Designing a Minibinder Against a LytTR DNA-Binding Domain

The target is the LytTR family transcriptional regulator DNA-binding domain-containing protein from Phocaeicola plebeius.

Target sequence: MGNLRVLHSNHIGYFKYISTKKSWEIALTDGSFVRLKGNLRAKNLCAYNDRFIQIHQSYIINIQYLCMIQNNHCIMYPPFHHIYELCISQKYKRELTAYFYQF

Starting design, the first incumbent: MTIPFIPKDSPQTKAFIEFAKRLSPEERRRLAKALVEALRDVYPPDSPIFKAAKENLDNDEHSIYYLAILLRVYAAKNGLALDEDDEPVLLVVD

Here is the predicted structure of the unmutated complex.
């Protein structure tokens, strides 16, 4: 039986798909992780907030925490500044360019 | 390739940009250097953020945006709230 939980979007840094569990988990600002029920898909998660942007088949980020992109990797604001695994696949790269100034 | 992310609809980011615009180029350079020193424990010394900020100190237009980014990092490091577009998300968890 799943539990219902209310999370605030600004406390969510990113979602990571865990293939061995066939489910997404959420990285929160307090450093904890919350695992979601296995029937949720990336499109359902992105629909919760227009700031939840899929960057990879296994990663959805909250763009409020996106600081910089270096070599197709996201550099994040604190408290996610030590997270180095958030890579951007080619399929999703174009969508991200809509969210930043070009210069 | 390094691309700074400046969210188009972020009131906090817009406020930092406007603050940076009101500074002189010398004031921006001095503050950016101070922020790089203050943020040494956030990112590695060879971080693209520090490198890009330093490389753009003498470009009036770019220095505004990199200063805004450094201010945003500083605010986040010190626990200041993000923009308050904070819709609750109702999720079924395991």
């Amino acid at each position: 039986m799943g539990n219902l939980r209310v999370l605030h979007s600004n406390h969510i840094g990113y979602f990571k798909y865990i293939s061995t569990k066939k489910s997404w988990e959420i990285a929160l600002t307090d450093g904890s992780f919350v695992r979601l029920k296995g029937n949720l898909r990336a499109k359902n998660l992105c629909a919760y907030n227009d700031r939840f942007i899929q960057i990879h088949q296994s990663y959805i980020i909250n763009i409020q925490y996106l600081c910089m992109i270096q070599n197709n990797h996201c550099i994040m604001y604190p408290p996610f500044h030590h997270i180095y695994e958030l890579c951007i696949s080619q399929k999703y790269k174009r969508e991200l360019t809509a969210y930043f100034y070009q210069f | 390739m390094t691309i700074p992310f400046i969210p188009k609809d972020s009131p906090q980011t817009k406020a930092f940009i406007e603050f940076a615009k009101r500074l002189s180029p010398e004031e921006r350079r001095r503050l950016a250097k101070a922020l790089v020193e203050a943020l040494r424990d956030v990112y590695p010394p060879d971080s693209p953020i520090f490198k890009a900020a330093k490389e753009n100190l003498d470009n009036d237009e770019h220095s505004i945006y990199y200063l805004a980014i450094l201010l945003r990092v500083y605010a986040a490091k010190n626990g200041l709230a993000l923009d308050e577009d904070d819709e609750p998300v109702l999720l079924v968890v395991d």

The structures below, and every gain, loss or lack of change in binding, are computed estimates, not measurements.

1. Problem: Binder Val92 sits on strand 2, packing on the target's Gly2 and Lys37 and sharing a backbone-to-backbone hydrogen bond with Lys37. What does p.Val92Glu do here? Solution: The candidate is expected to bind about as well as the incumbent, which stays. Glu92 keeps the backbone bond and the Lys37 contact, and trades Gly2 for the target's Leu4. An acidic side chain plausibly suits a lysine neighbor, but any benefit is too small to show.

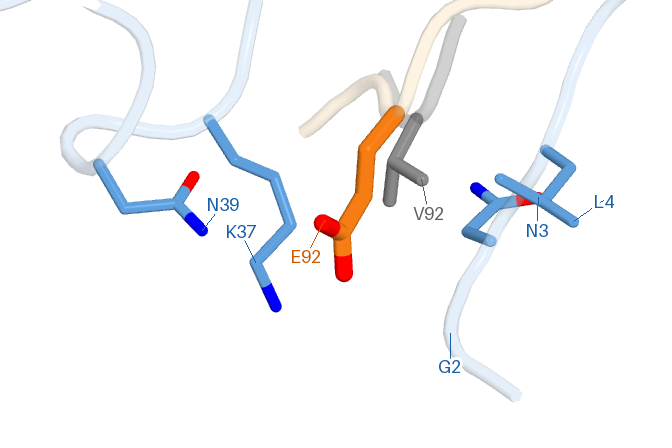
Close-up of p.Val92Glu, with the old side chain gray, the new one orange, and the target's Gly2, Leu4 and Lys37 among the residues in blue. Here and below, any dashes link polar atoms that lie close in one sampled model; a bond that most other predictions lack is treated as absent in the text.

2. Problem: Phe5, in a binder loop, packs on the target's Ile63, Leu66, Tyr99 and Phe100, and its backbone bonds to that of Cys67. How does the smaller side chain of p.Phe5Leu fare? Solution: This candidate is expected to be a stronger binder, and it becomes the incumbent. Leu5 now packs on the target's Leu66, Cys67, Met68, Ile69 and Phe100. A likely reason is that a compact, greasy side chain fits better among these mostly nonpolar neighbors.

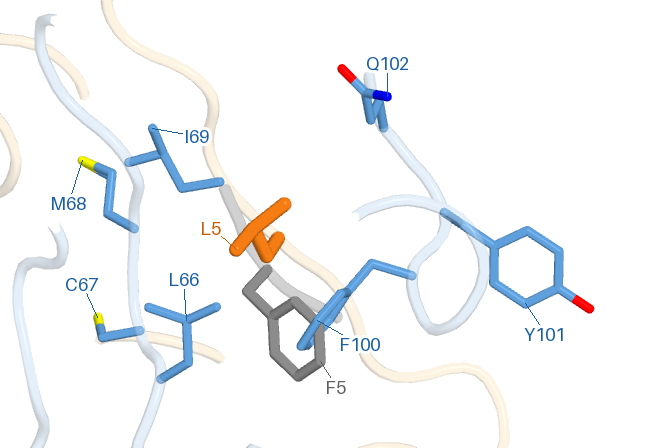
Close-up of p.Phe5Leu beside the target's Leu66, Cys67, Met68, Ile69 and Phe100.

3. Problem: Next along the same loop, Pro7 packs on the target's Phe100. Lys8 packs on Tyr99, Phe100 and Tyr101, its side chain hydrogen-bonds to the backbone of Ala98, and its backbone bonds to that of Tyr99. What follows from p.Pro7Asn + p.Lys8Phe? Solution: A weaker binder is expected, so the incumbent stays. Asn7 gains side-chain hydrogen bonds to the backbones of the target's Ile63 and Leu66, while Phe8 packs on Tyr101 and Phe103. Phenylalanine cannot replace the lysine's side-chain hydrogen bond, which may be the cost, though the two edits are not separated.

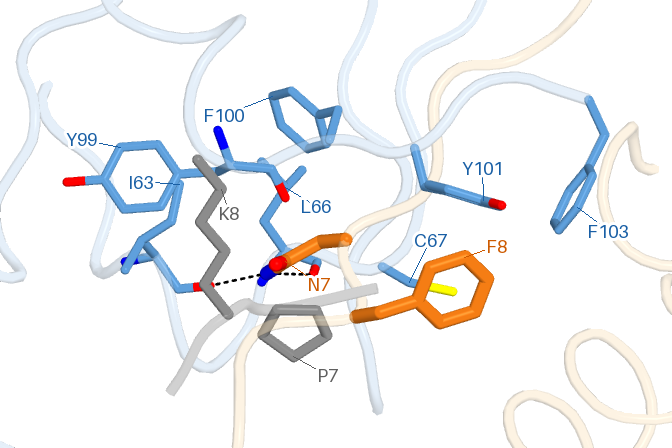
Close-up of p.Pro7Asn + p.Lys8Phe, the old binder laid onto the new pose, near the target's Ile63, Leu66, Tyr101 and Phe103.

4. Problem: Pro7 still touches only the target's Phe100. What if a large aromatic takes its place, as in p.Pro7Tyr? Solution: No real change is expected in binding, and the incumbent is kept. Tyr7 reaches the target's Arg51, Ile63 and Gln64 as well as Phe100. Why this wider contact brings no gain is not clear from the contacts.

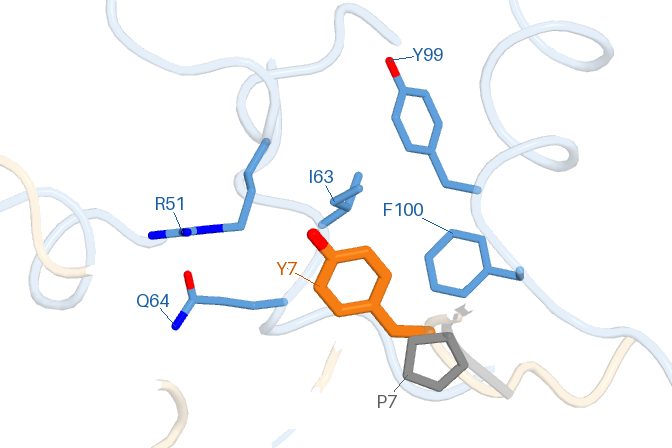
Close-up of p.Pro7Tyr near the target's Arg51, Ile63, Gln64 and Phe100.

5. Problem: Leu82, in a binder loop, packs on the target's Gln64 and Tyr65; Val92, on strand 2, is again beside Gly2 and Lys37. What does p.Leu82Pro + p.Val92Glu do? Solution: The pair is expected to make a stronger binder, and both edits carry forward into a new incumbent. Pro82 keeps only Gln64, Glu92 touches the target's Leu4 and Lys37, and the side chain of binder Asp86 gains hydrogen bonds to the backbones of Ser9 and Asn10. Since p.Val92Glu alone made little difference in the starting design, the proline may matter more, perhaps by stiffening the loop, but it was not tried alone.

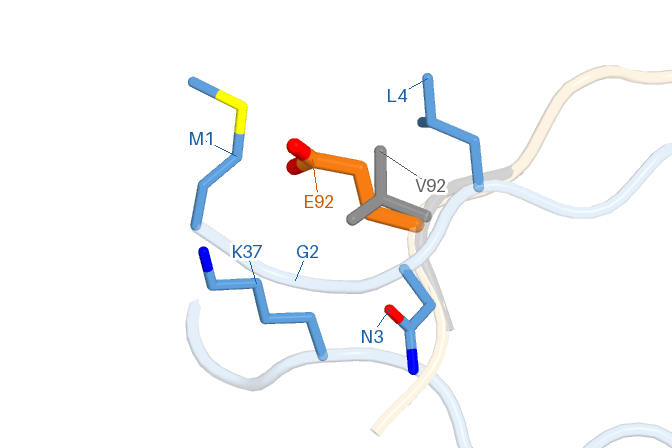
Close-up of p.Val92Glu, one of this candidate's two edits, near the target's Gly2, Leu4 and Lys37.

6. Problem: Tyr65, on binder helix 4, packs on the target's Phe103. Val89, on strand 2, packs on Ser9 and Tyr48 and shares a backbone-to-backbone hydrogen bond with Leu7. Can the interface accommodate p.Tyr65Gly + p.Val89Thr? Solution: The candidate is expected to be a weaker binder than the incumbent, which remains. Gly65 hardly reaches Phe103; Thr89 keeps its backbone bond and Tyr48 but loses Ser9. The missing aromatic ring is the more obvious loss, though the edits came together.

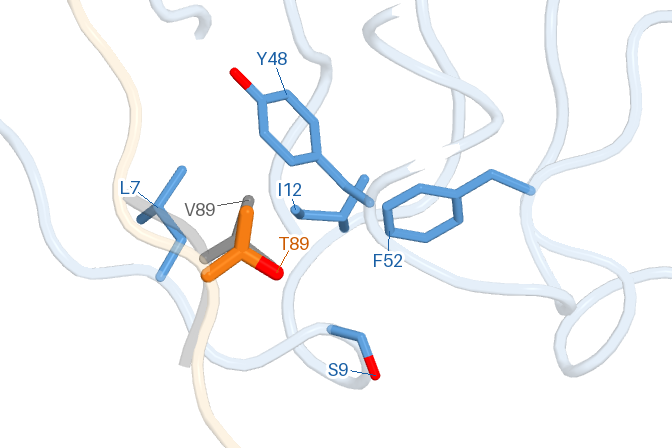
Close-up of p.Val89Thr, one of this candidate's two edits, near the target's Leu7, Ser9 and Tyr48.

7. Problem: Ile3, on binder strand 1, packs on the target's Gln102 and bonds through its backbone to that of Ile69. Val93, on strand 2, packs on Asn3, Arg5 and Val34, with a backbone bond to Asn3. What comes of p.Ile3Tyr + p.Val93Glu? Solution: Binding is expected to be much the same, and neither edit is adopted. Both backbone bonds persist. Tyr3 packs on the target's Ile69 instead of Gln102, and Glu93 forms a salt bridge with Arg5. That attraction may be offset by losses elsewhere, including binder Asp86's contacts with the target's His8.

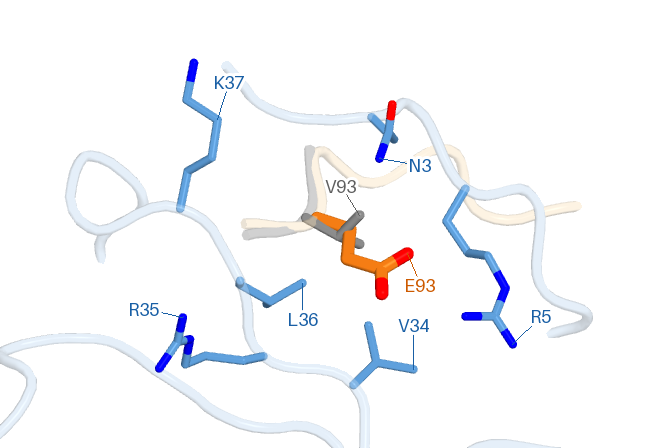
Close-up of p.Val93Glu, one of this candidate's two edits, near the target's Asn3, Arg5 and Val34.

8. Problem: Asp94, at the binder's very end, packs on the target's Arg35 and shares a backbone-to-backbone hydrogen bond with it. Does p.Asp94Ser, small and polar but uncharged, serve as well? Solution: It is expected to be a weaker binder, and the incumbent stands. Ser94 keeps the backbone bond and adds a side-chain hydrogen bond to Arg35. The probable cost is the negative charge, which suits a positively charged arginine.

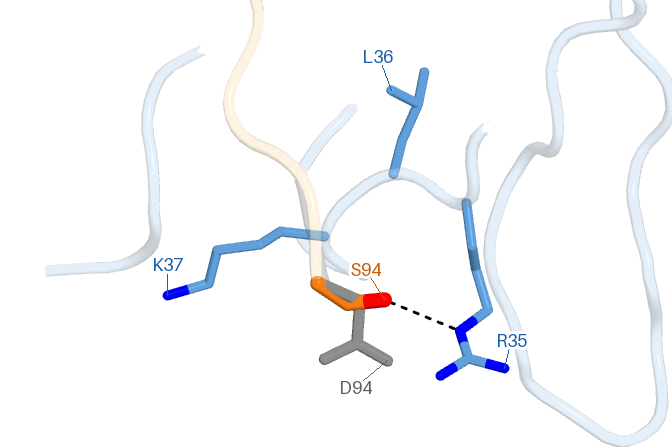
Close-up of p.Asp94Ser near the target's Arg35.

9. Problem: Tyr43, in a binder loop, packs on the target's His81, and its side chain hydrogen-bonds to the backbone of Met76. Glu87, in another loop, bonds through its backbone to Ser9 and through its side chain to Asn49. What happens with p.Tyr43Phe + p.Glu87Tyr? Solution: Expect a weaker binder; the incumbent is unchanged. Phe43 packs on the target's Ile75 and His81 but has no hydroxyl to bond with Met76. Tyr87 keeps the backbone bonds to Ser9 and loses Asn49. The lost polar contacts may explain the drop, but the edits' shares are unknown.

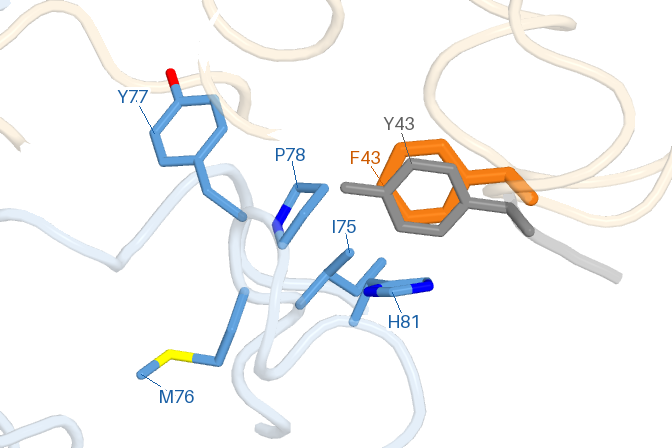
Close-up of p.Tyr43Phe, one of this candidate's two edits, near the target's Ile75, Met76 and His81.

10. Problem: Pro7 packs on the target's Phe100, and Ala76, on binder helix 4, packs on Pro78. What do two leucines do in p.Pro7Leu + p.Ala76Leu? Solution: This candidate is expected to be a stronger binder and becomes the incumbent, carrying both edits. Leu7 packs on the target's Ile63, Gln64 and Phe100; Leu76 packs on Tyr65, Tyr77 and Pro78. Added greasy surface is a reasonable explanation, though which leucine contributes more is unresolved.

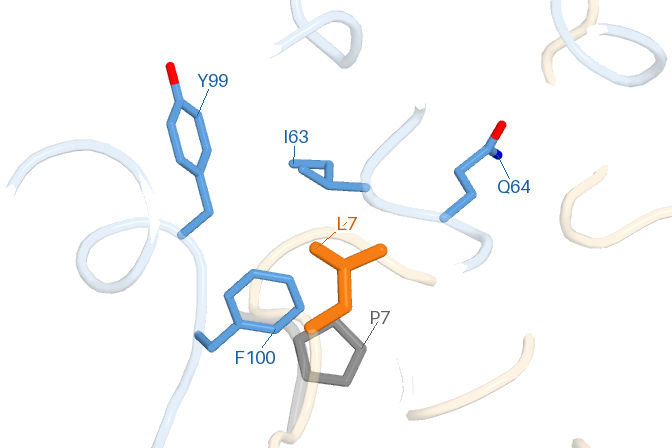
Close-up of p.Pro7Leu, one of this candidate's two edits, near the target's Ile63, Gln64 and Phe100.

11. Problem: Thr2, on binder strand 1, packs on the target's Met68, while Ala81, in a loop, only grazes Asn10. What does p.Thr2Val + p.Ala81Pro change? Solution: Little, by prediction: the candidate is expected to match the incumbent, which is retained. Val2 touches the target's Gln70 as well as Met68, and Pro81 still only grazes Asn10. Some hydrogen bonds from binder Asp83 and Asp86 disappear, possibly balancing the small gain.

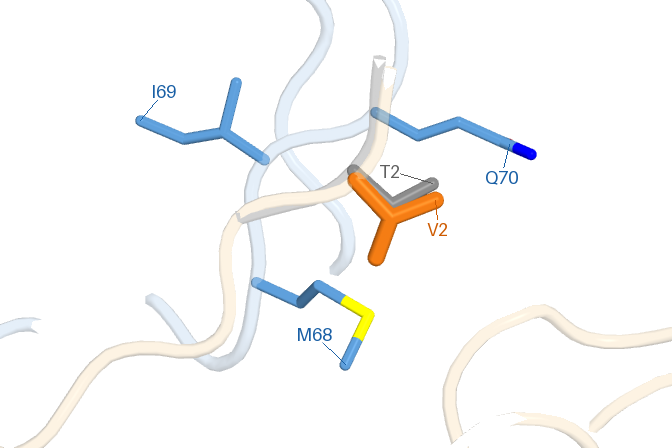
Close-up of p.Thr2Val, one of this candidate's two edits, near the target's Met68 and Gln70.

12. Problem: Leu5 packs on the target's Leu66, Cys67, Met68, Ile69 and Phe100, with a backbone bond to Cys67, and Pro82 packs on Asn10, Gln64 and Tyr65. How does p.Leu5Tyr + p.Pro82Arg compare? Solution: It is expected to be a far weaker binder, so the incumbent holds. Tyr5 packs only on the target's Phe100, and Arg82 has just a marginal contact with His11. The bulkier, more polar tyrosine probably fits the greasy site poorly, but the arginine may share the blame.

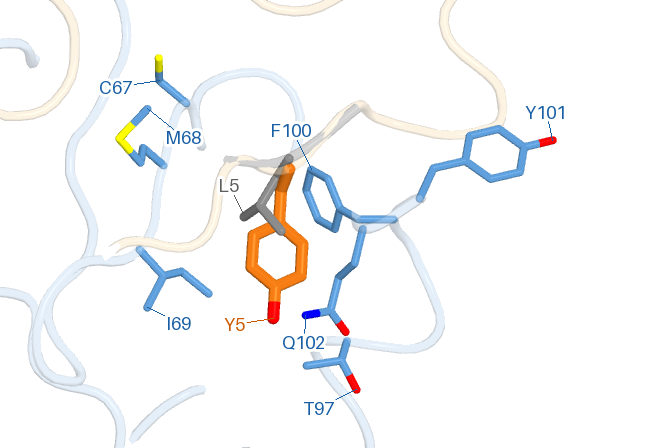
Close-up of p.Leu5Tyr, one of this candidate's two edits, near the target's Cys67, Met68, Ile69 and Phe100.

13. Problem: What does p.Thr2Val do by itself, at the strand 1 position that packs on the target's Met68? Solution: The candidate and the incumbent are expected to bind equally well, and the incumbent stays. Val2 again packs on the target's Met68 and Gln70. The extra contact is evidently worth little.

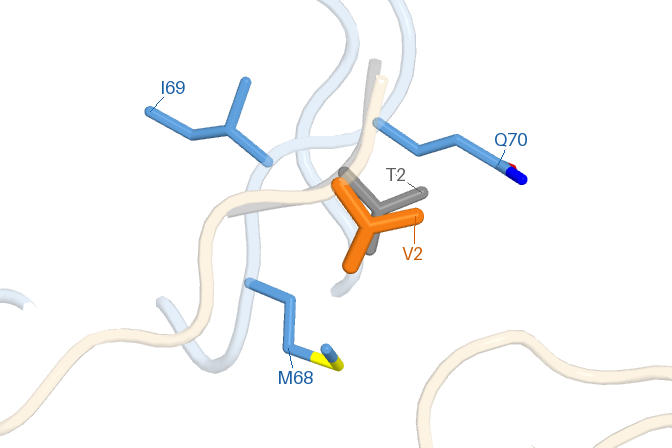
Close-up of p.Thr2Val on its own, near the target's Met68 and Gln70.

14. Problem: Leu91, on binder strand 2, packs on the target's Leu7, Leu36 and Tyr48, and its backbone bonds to that of Arg5. Does the shorter side chain of p.Leu91Val matter? Solution: Hardly; binding is expected to stay level, and the edit is not kept. Val91 retains all these contacts and also packs on Arg5. Both side chains are nonpolar, which likely explains the tolerance.

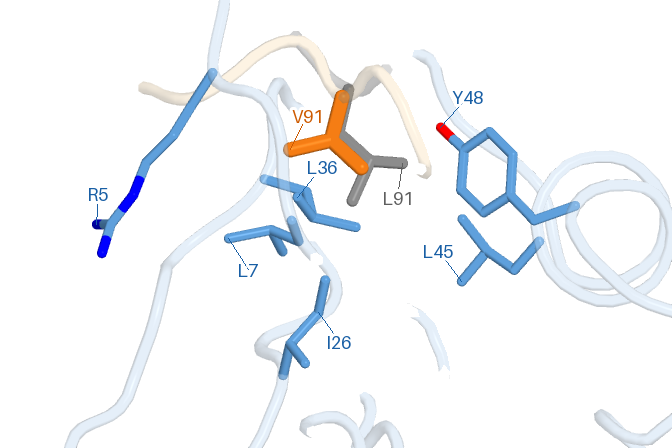
Close-up of p.Leu91Val near the target's Arg5, Leu7, Leu36 and Tyr48.

15. Problem: Val36, on binder helix 2, has no steady contact with the target, while Leu91 packs as before. What if both change, in p.Val36Ile + p.Leu91Val? Solution: Again no meaningful difference is expected, and the incumbent remains. Ile36 still makes no steady contact, and Val91 packs on the target's Arg5, Leu7, Leu36 and Tyr48. A slightly larger side chain away from the interface would be expected to do little.

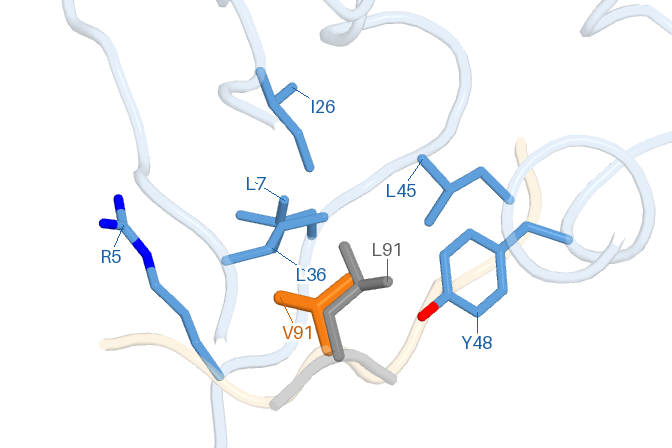
Close-up of p.Leu91Val, one of this candidate's two edits, near the target's Arg5, Leu7, Leu36 and Tyr48.

16. Problem: Val73, on binder helix 4, packs on the target's Tyr77 and Pro78. What is the effect of trimming it with p.Val73Ala? Solution: The candidate is expected to be neither stronger nor weaker, and the incumbent is retained. Ala73 keeps Tyr77 but loses Pro78. Elsewhere, binder Tyr66 gains the target's Met68 and binder Ile69 gains Tyr77, which may make up the difference.

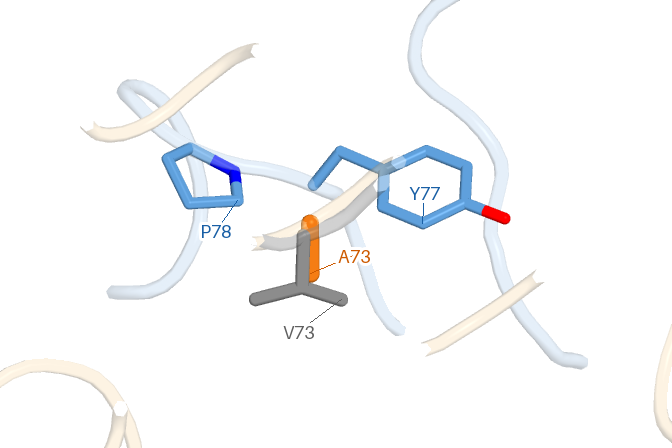
Close-up of p.Val73Ala near the target's Tyr77 and Pro78.

17. Problem: What does p.Ala81Pro do alone, in the loop where Ala81 only grazes the target's Asn10? Solution: Binding is expected to be unchanged, so the edit is not adopted. Pro81 touches Asn10 just as lightly. Binder Glu87 loses its side-chain bond to the target's Asn49, and Val89 loses Ser9, with no visible penalty.

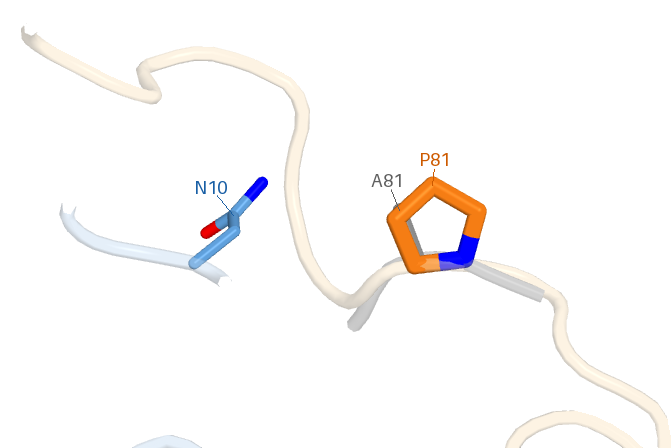
Close-up of p.Ala81Pro near the target's Asn10.

The overall best is the candidate from paragraph 10. It differs from the starting design by p.Phe5Leu, p.Pro7Leu, p.Ala76Leu, p.Leu82Pro and p.Val92Glu, and is expected to be a far stronger binder.

Final design: MTIPLILKDSPQTKAFIEFAKRLSPEERRRLAKALVEALRDVYPPDSPIFKAAKENLDNDEHSIYYLAILLRVYALKNGLAPDEDDEPVLLEVD

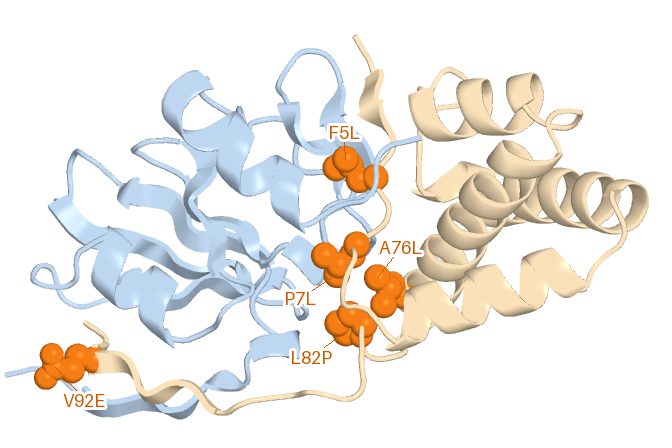
The whole final complex, target pale blue and binder pale orange, with the side chains that differ from the start shown as orange spheres.

What this target wants from a binder

The predictions favor a compact, greasy side chain at binder position 5, against the target's Leu66 to Ile69 and Phe100. Leucine does better than phenylalanine there, and tyrosine appears in the one far weaker candidate, alongside a second edit. Leucines at 7 and 76 are favored as a pair, over Ile63 and Phe100 and over Tyr65, Tyr77 and Pro78; size alone is not enough at 7, where tyrosine brings no gain.

At the end of strand 2, the predictions favor an acidic residue at 94, facing the target's Arg35. Glutamate is tolerated at 92 and 93, near Lys37 and Arg5. Proline at 82 belongs to a favorable pair, and replacing it with arginine belongs to a very unfavorable one, so keeping it is sensible but not proven.

It also looks wise to keep Lys8, Tyr43 and Tyr65, which meet the backbones of Ala98 and Met76 and the ring of Phe103, though each was changed only alongside another residue. Positions 2, 73, 81 and 91 tolerate the small nonpolar swaps tried, so they offer freedom more than gain. The main things to avoid are a bulky aromatic at 5, loss of the charge at 94, and trading away anchoring side chains for new contacts that may not repay them.